# A nanobody against a DUF3592 domain-containing protein

A phenylalanine on a helix of the target, a DUF3592 domain-containing protein, sits amid side chains from the starting nanobody's framework and all three CDR loops. Nothing here has been assayed: structures and effects on binding alike are computed predictions.

Target: MAGIFLVDSIRLWLHRRNRQKKLQLAQSWPVIAAEVNHWAVVQADEEANAFGVPFQIEAGFHFRLNGEYYGGYFRSVALAGGEAERLAKGTPIVNVRYNPANPDAVAVLAEDNTSSLPFKVFSS

Starting nanobody: QVQLQESGGGLVQAGGSLRLSCAGSGRTDILDHMAWFRQAPGKEREFVSSITLFNGATVYRDSVKGRFTIARDNAANAVYLQMNSLKPEDTAVYYCAALDLEESKTYWGQGTQVTVSS

The two are predicted to dock like this:
Amino acid sequence: MAGIFLVDSIRLWLHRRNRQKKLQLAQSWPVIAAEVNHWAVVQADEEANAFGVPFQIEAGFHFRLNGEYYGGYFRSVALAGGEAERLAKGTPIVNVRYNPANPDAVAVLAEDNTSSLPFKVFSS
Amino acid sequence: QVQLQESGGGLVQAGGSLRLSCAGSGRTDILDHMAWFRQAPGKEREFVSSITLFNGATVYRDSVKGRFTIARDNAANAVYLQMNSLKPEDTAVYYCAALDLEESKTYWGQGTQVTVSS
Repeated sequence: MAGIFLVDSIRLWLHRRNRQKKLQLAQSWPVIAAEVNHWAVVQADEEANAFGVPFQIEAGFHFRLNGEYYGGYFRSVALAGGEAERLAKGTPIVNVRYNPANPDAVAVLAEDNTSSLPFKVFSS
Repeated sequence: QVQLQESGGGLVQAGGSLRLSCAGSGRTDILDHMAWFRQAPGKEREFVSSITLFNGATVYRDSVKGRFTIARDNAANAVYLQMNSLKPEDTAVYYCAALDLEESKTYWGQGTQVTVSS
């Protein structure tokens, strides 16, 4: 195992830990309906590609608090190409959570979007 | 941990049918997709079909479209592969697989042999 692989493994583990910690904290954050600005279809990872679902929808969103703009991005779970393109069209609203002490900290949870989106959100 | 258990493999004549089952146990709530793969002797393992657990959307390799059907049991963590119009080239060990997209991790079953005789 080269040192590069060990560093990548540690970095990946920390990223996953940090994501999970944020999602736990976000359980207490307020929810807002954010406007979706645009959509793209992007490549998913190699594991998803092997399952015949090589694409994700990636979307950007924004919202306003006290006259200030905030935003972020979210991705769908992995999808087939035809499905990803069909579903990417025209969902104008995504429910997001924000840290009221620092609204640059945002989270998009699958459970907040089960009825509002035609696909499952990858919680982030 | 997720454990997958295949069943339903066997020997069948060309033109016949067979139904494979895959039962999942453990932390199956983390899974996003389930799939069937197969591996014939001397060949690389290949994708056969998958189903997206959220919405039931299915994907098939071209060579099995119209002959094979993947379905999920609504009440169970189980996936089936109905294989009709079987051909000798369908002979392989069939593996159930499940994807946890969050962790980029694939869980595999032990495989079940399908042999199609002419």

That residue is target Phe51. Numbering runs sequentially along each chain, without an antibody scheme. Mutations are always in the binder, and each variant is compared with the reference, the best design so far.

## A97V and L99W

Q: Assume A97V and L99W are introduced in CDR3. Is binding predicted to drop?

A: Yes, sharply. Binder Ala97 and Leu99 both rest against target Phe51, and the variant has no reliable pose. Enlarging both may overcrowd the space around that ring.

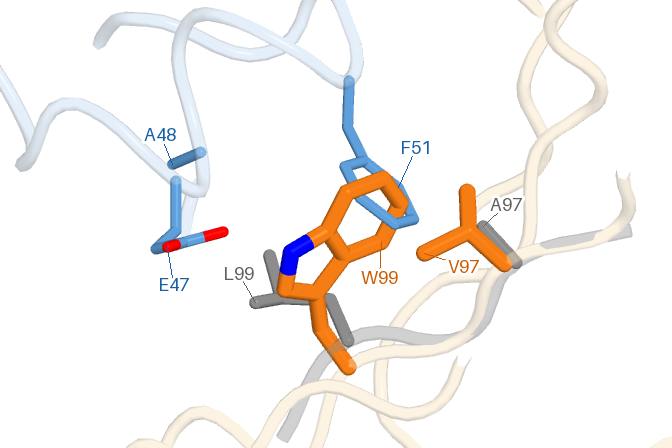
A97V and L99W laid onto the earlier pose near target Glu47, Ala48 and Phe51, with old side chains gray, new ones orange and target residues blue. These views use one predicted model apiece and draw its polar contacts as dashes; the description keeps to bonds found in a majority of the models.

## F54P and A98Y

Q: Would the variant with F54P in CDR2 and A98Y in CDR3 outcompete the reference?

A: No, it is predicted to lose badly. Binder Phe54 lies against target Phe119 and Lys120, while Ala98 only grazes Phe51. Neither replacement makes a lasting contact, the pose shifts, and binder Ala97 leaves Phe51. Either mutation could be responsible.

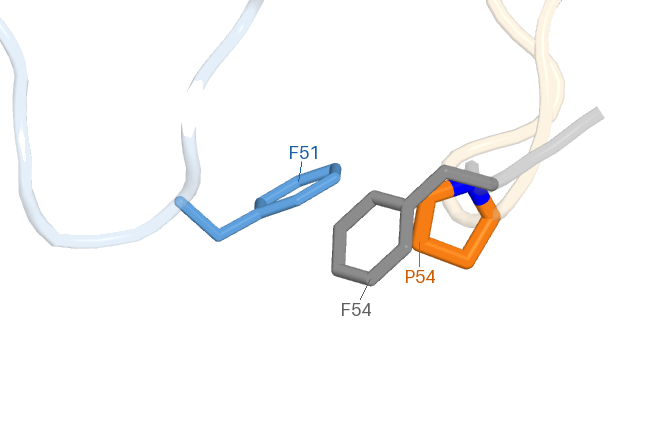
F54P, with the old binder laid onto the new pose and target Phe51 drawn.

## L101D and E102L

Q: Is L101D with E102L, both in CDR3, positive, negative or null for predicted affinity?

A: Strongly negative. Binder Leu101 covers target Val77 and Ala78, and Glu102 forms a salt bridge with Arg19. No dependable pose remains. Aspartate may be too short to cover that patch, and leucine cannot pair with arginine.

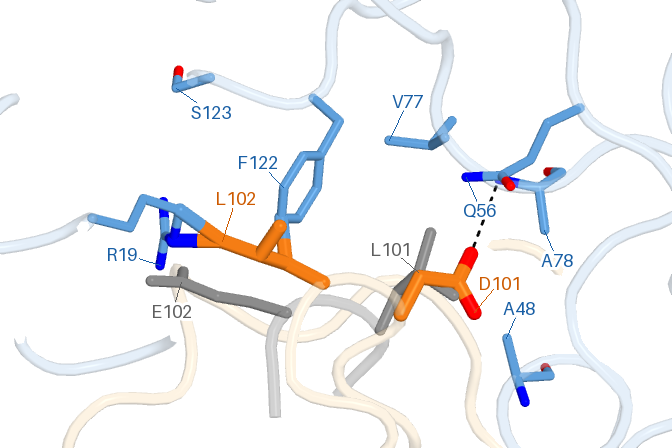
L101D and E102L near target Arg19, Val77 and Ala78.

## L99V and E102G

Q: A basic question: what do L99V and E102G do to affinity?

A: They are predicted to reduce it greatly, leaving the pose uncertain. Valine has less reach toward target Glu47, Ala48 and Phe51 than leucine, while glycine gives up the Arg19 salt bridge and may loosen CDR3.

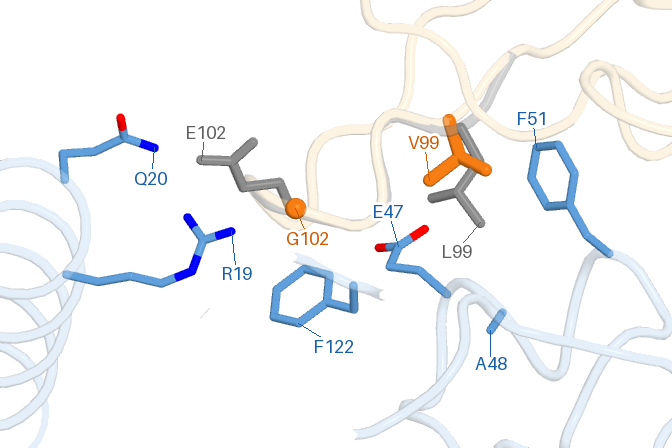
L99V and E102G laid onto the earlier pose near target Arg19, Glu47, Ala48 and Phe51.

## H33M and N55S

Q: With H33M in CDR1 and N55S in CDR2, would the binder hold on more firmly?

A: No, far less firmly, by prediction. Binder His33 touches target Phe51 and Val53 and hydrogen-bonds to the Ala78 backbone, whereas Asn55 merely brushes Glu83. The variant finds no convincing pose. Losing the histidine ring is the likelier cause, though it is not tested alone.

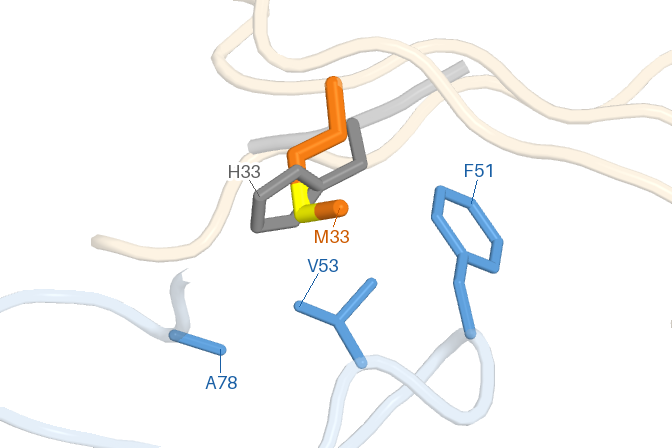
H33M near target Phe51, Val53 and Ala78.

## L99I

Q: Assume L99I is introduced. Is binding predicted to drop?

A: No, it is predicted to stay level, so leucine remains. Ile99 keeps target Glu47 and Phe51 but loses Ala48. Binder Phe54 gains packing on target Val77, Leu79 and Leu87, while binder His33 and Glu102 lose some. A hydrophobic side chain of the same size apparently suffices.

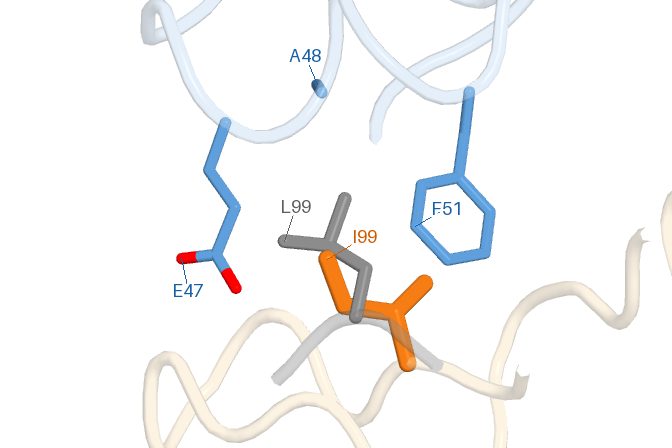
L99I near target Glu47, Ala48 and Phe51.

## F54Y and L101E

Q: Would the F54Y and L101E variant outcompete the reference?

A: Yes, plausibly, and its better predicted binding makes it the new reference. Binder Tyr54 keeps target Phe119 and Lys120 and adds Val77. Glu101 still covers target Val77 and Ala78 and adds a hydrogen bond to the Ala78 backbone. Glutamate seems long enough, unlike aspartate, to both pack and bond, but the credit cannot be divided between the mutations.

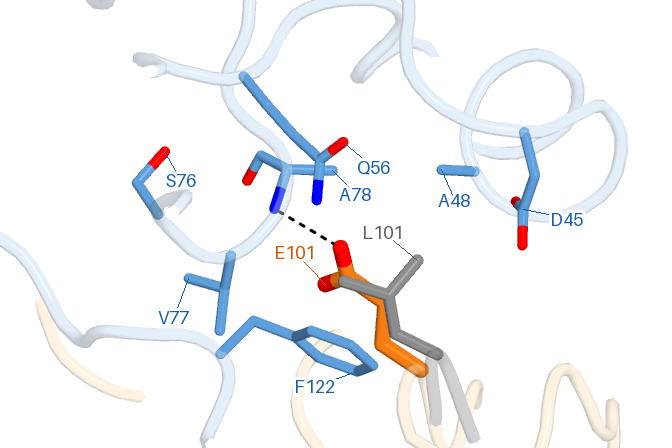
L101E near target Val77, Ala78 and Phe122.

## E102Q

Q: Is E102Q positive, negative or null for predicted affinity?

A: Positive, and it is carried forward. Binder Gln102 keeps its packing on target Arg19 and Phe122, trading the salt bridge for a hydrogen bond to the Ser123 backbone. Neighboring binder Glu103 takes over the pairing with Arg19. The neutral amide thus seems to add a bond at little cost.

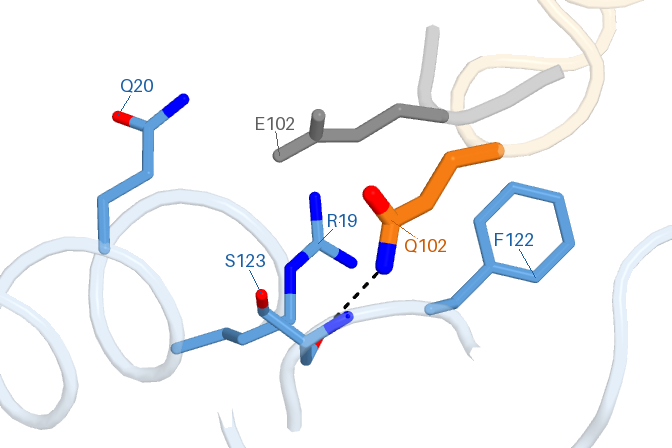
E102Q near target Arg19, Phe122 and Ser123.

## H33A and Q102D

Q: What do H33A and Q102D do to affinity?

A: They are predicted to reduce it. Binder Ala33 scarcely reaches target Phe51 and loses Val53 and Ala78. Asp102 forms a salt bridge with target Arg19 but gives up Phe122 and Ser123, and binder Glu103 loses a salt bridge to target Arg16. The new charge pair apparently cannot make up for two shortened side chains.

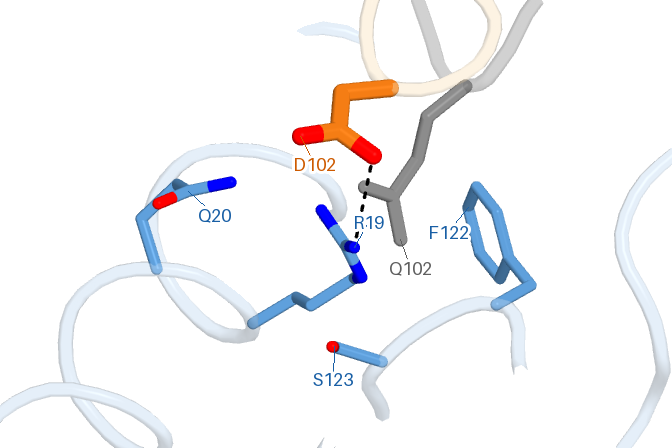
Q102D near target Arg19, Phe122 and Ser123.

## A35T and Y54F

Q: With A35T in CDR1 and Y54F, would the binder hold on more firmly?

A: No, the predicted hold is much weaker. Binder Thr35 still touches target Phe51, and Phe54 adds Leu79 to the tyrosine's contacts. Binder His33, however, loses its packing on target Phe51 and Ala78, although it gains a hydrogen bond to the Ala78 backbone. Branched threonine may crowd the ring, but the contacts do not clearly explain so large a drop.

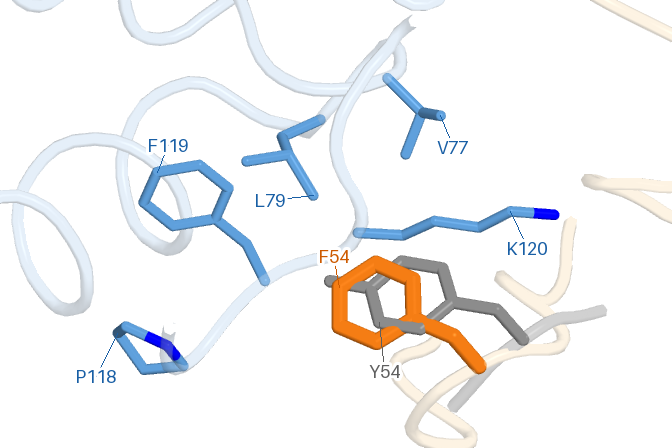
Y54F near target Val77, Leu79, Phe119 and Lys120.

## Y54F and S104P

Q: Assume Y54F is introduced with S104P in CDR3. Is binding predicted to drop?

A: No, it is predicted to rise, and this becomes the reference. Binder Phe54 again adds target Leu79. Pro104 exchanges serine's hydrogen bond to target Asp45 for packing on Arg16, and may stiffen the loop. Binder Asp32 gains a salt bridge to target Lys120 but loses Phe122. Neither mutation is isolated, though Y54F appearing in both variants points to A35T as the previous one's problem.

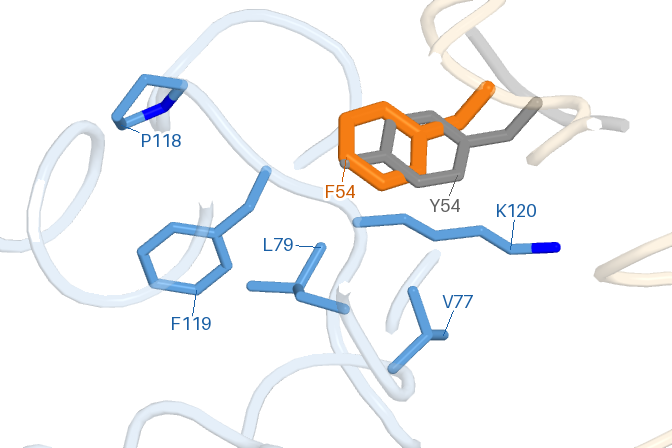
Y54F near target Val77, Leu79, Phe119 and Lys120.

## A57S

Q: Would the A57S variant, changed in CDR2, outcompete the reference?

A: Plausibly not; their predicted binding is evenly matched, and alanine stays. Either side chain only skims target Glu83. Binder Asn55 gains a hydrogen bond to Glu83, which may be worth little at the edge of the interface.

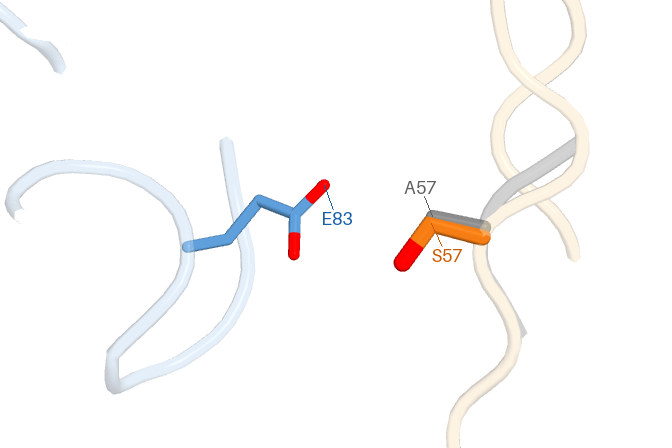
A57S near target Glu83.

## L99S

Q: Is L99S positive, negative or null for predicted affinity?

A: Strongly negative. Binder Leu99 lies against target Glu47, Ala48 and Phe51, and this mutation alone leaves no trustworthy pose. Small, polar serine presumably cannot shield the aromatic ring as leucine or isoleucine can.

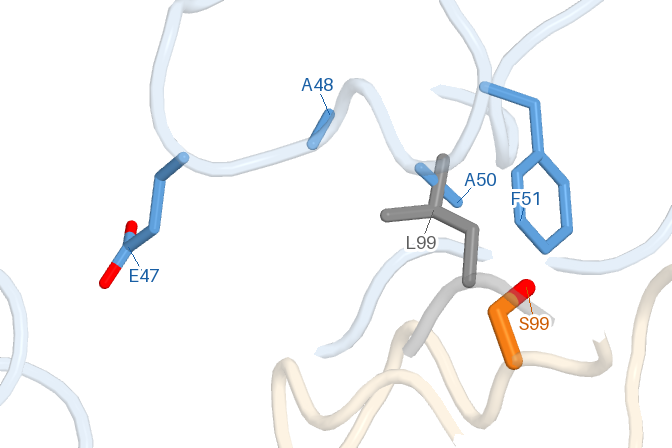
L99S near target Glu47, Ala48, Ala50 and Phe51.

## E101K and T106N

Q: What do E101K and T106N, both in CDR3, do to affinity?

A: They are predicted to reduce it severely, with no settled pose. Binder Glu101 touches target Val77, Ala78 and Phe122, and Thr106 rests on Phe51. Lysine cannot accept a hydrogen bond as glutamate can and may be repelled by target Lys120, while asparagine lacks threonine's methyl group. Either could matter.

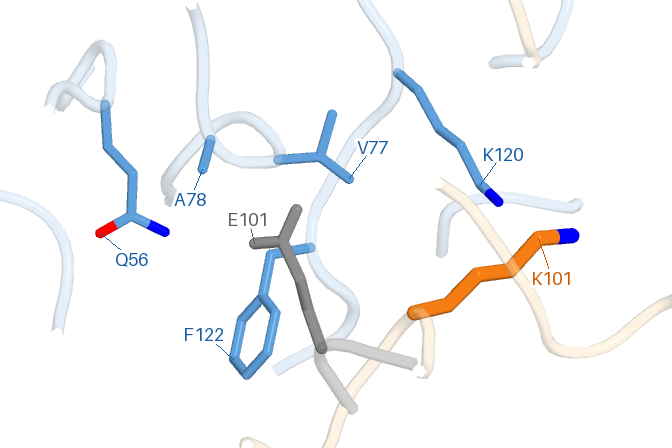
E101K laid onto the earlier pose near target Val77, Ala78, Lys120 and Phe122.

## D32W and L99T

Q: With D32W in CDR1 and L99T, would the binder hold on more firmly?

A: No, it is expected to hold far less firmly, and no clear pose emerges. Tryptophan cannot keep binder Asp32's salt bridge to target Lys120. Threonine puts a shorter, polar side chain beside target Phe51, which by analogy with serine might be damaging enough alone.

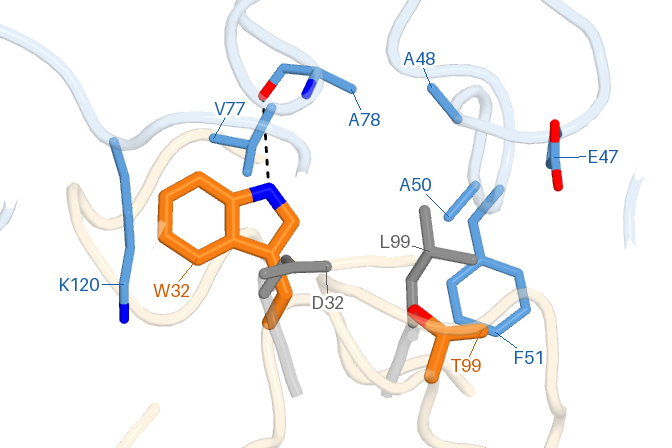
D32W and L99T near target Glu47, Ala48, Phe51 and Lys120.

## The resulting design

The best design carries L101E, E102Q and S104P, with position 54 back to phenylalanine. Its modelled interface is confident, and its predicted binding is far better than the start's.

Final nanobody: QVQLQESGGGLVQAGGSLRLSCAGSGRTDILDHMAWFRQAPGKEREFVSSITLFNGATVYRDSVKGRFTIARDNAANAVYLQMNSLKPEDTAVYYCAALDEQEPKTYWGQGTQVTVSS

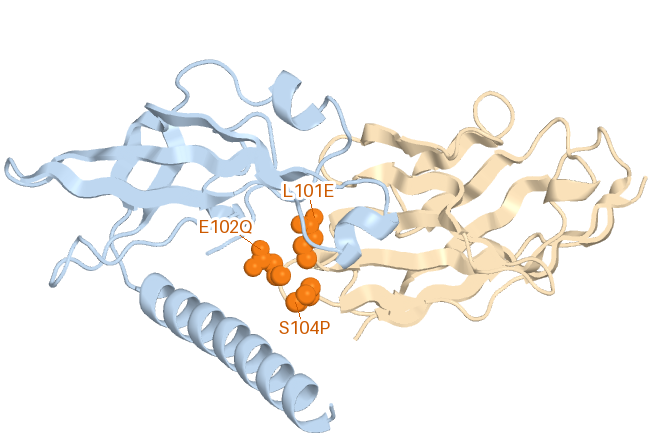
The final complex, with the target pale blue, the binder pale orange and side chains that differ from the start as orange spheres.

## What this target wants

The predictions favor a close-fitting enclosure for target Phe51, built from binder His33, small Ala35 and Ala97, framework Phe37 and Phe47, Thr106, and leucine or isoleucine at 99. Binder Ser50 secures the Phe51 backbone with a hydrogen bond.

Around that core, they favor an aromatic ring at 54 against target Val77, Phe119 and Lys120, with Asp32 pairing with that lysine. CDR3 does best with glutamate at 101 and glutamine at 102, which reach the target backbone at Ala78 and Ser123, and with proline at 104 against Arg16.

The clearest thing to avoid is a small polar residue at 99. On the weaker evidence of paired mutations, the predictions also disfavor extra bulk at 35, 97 or 99, replacing His33, proline at 54, and aspartate or lysine at 101.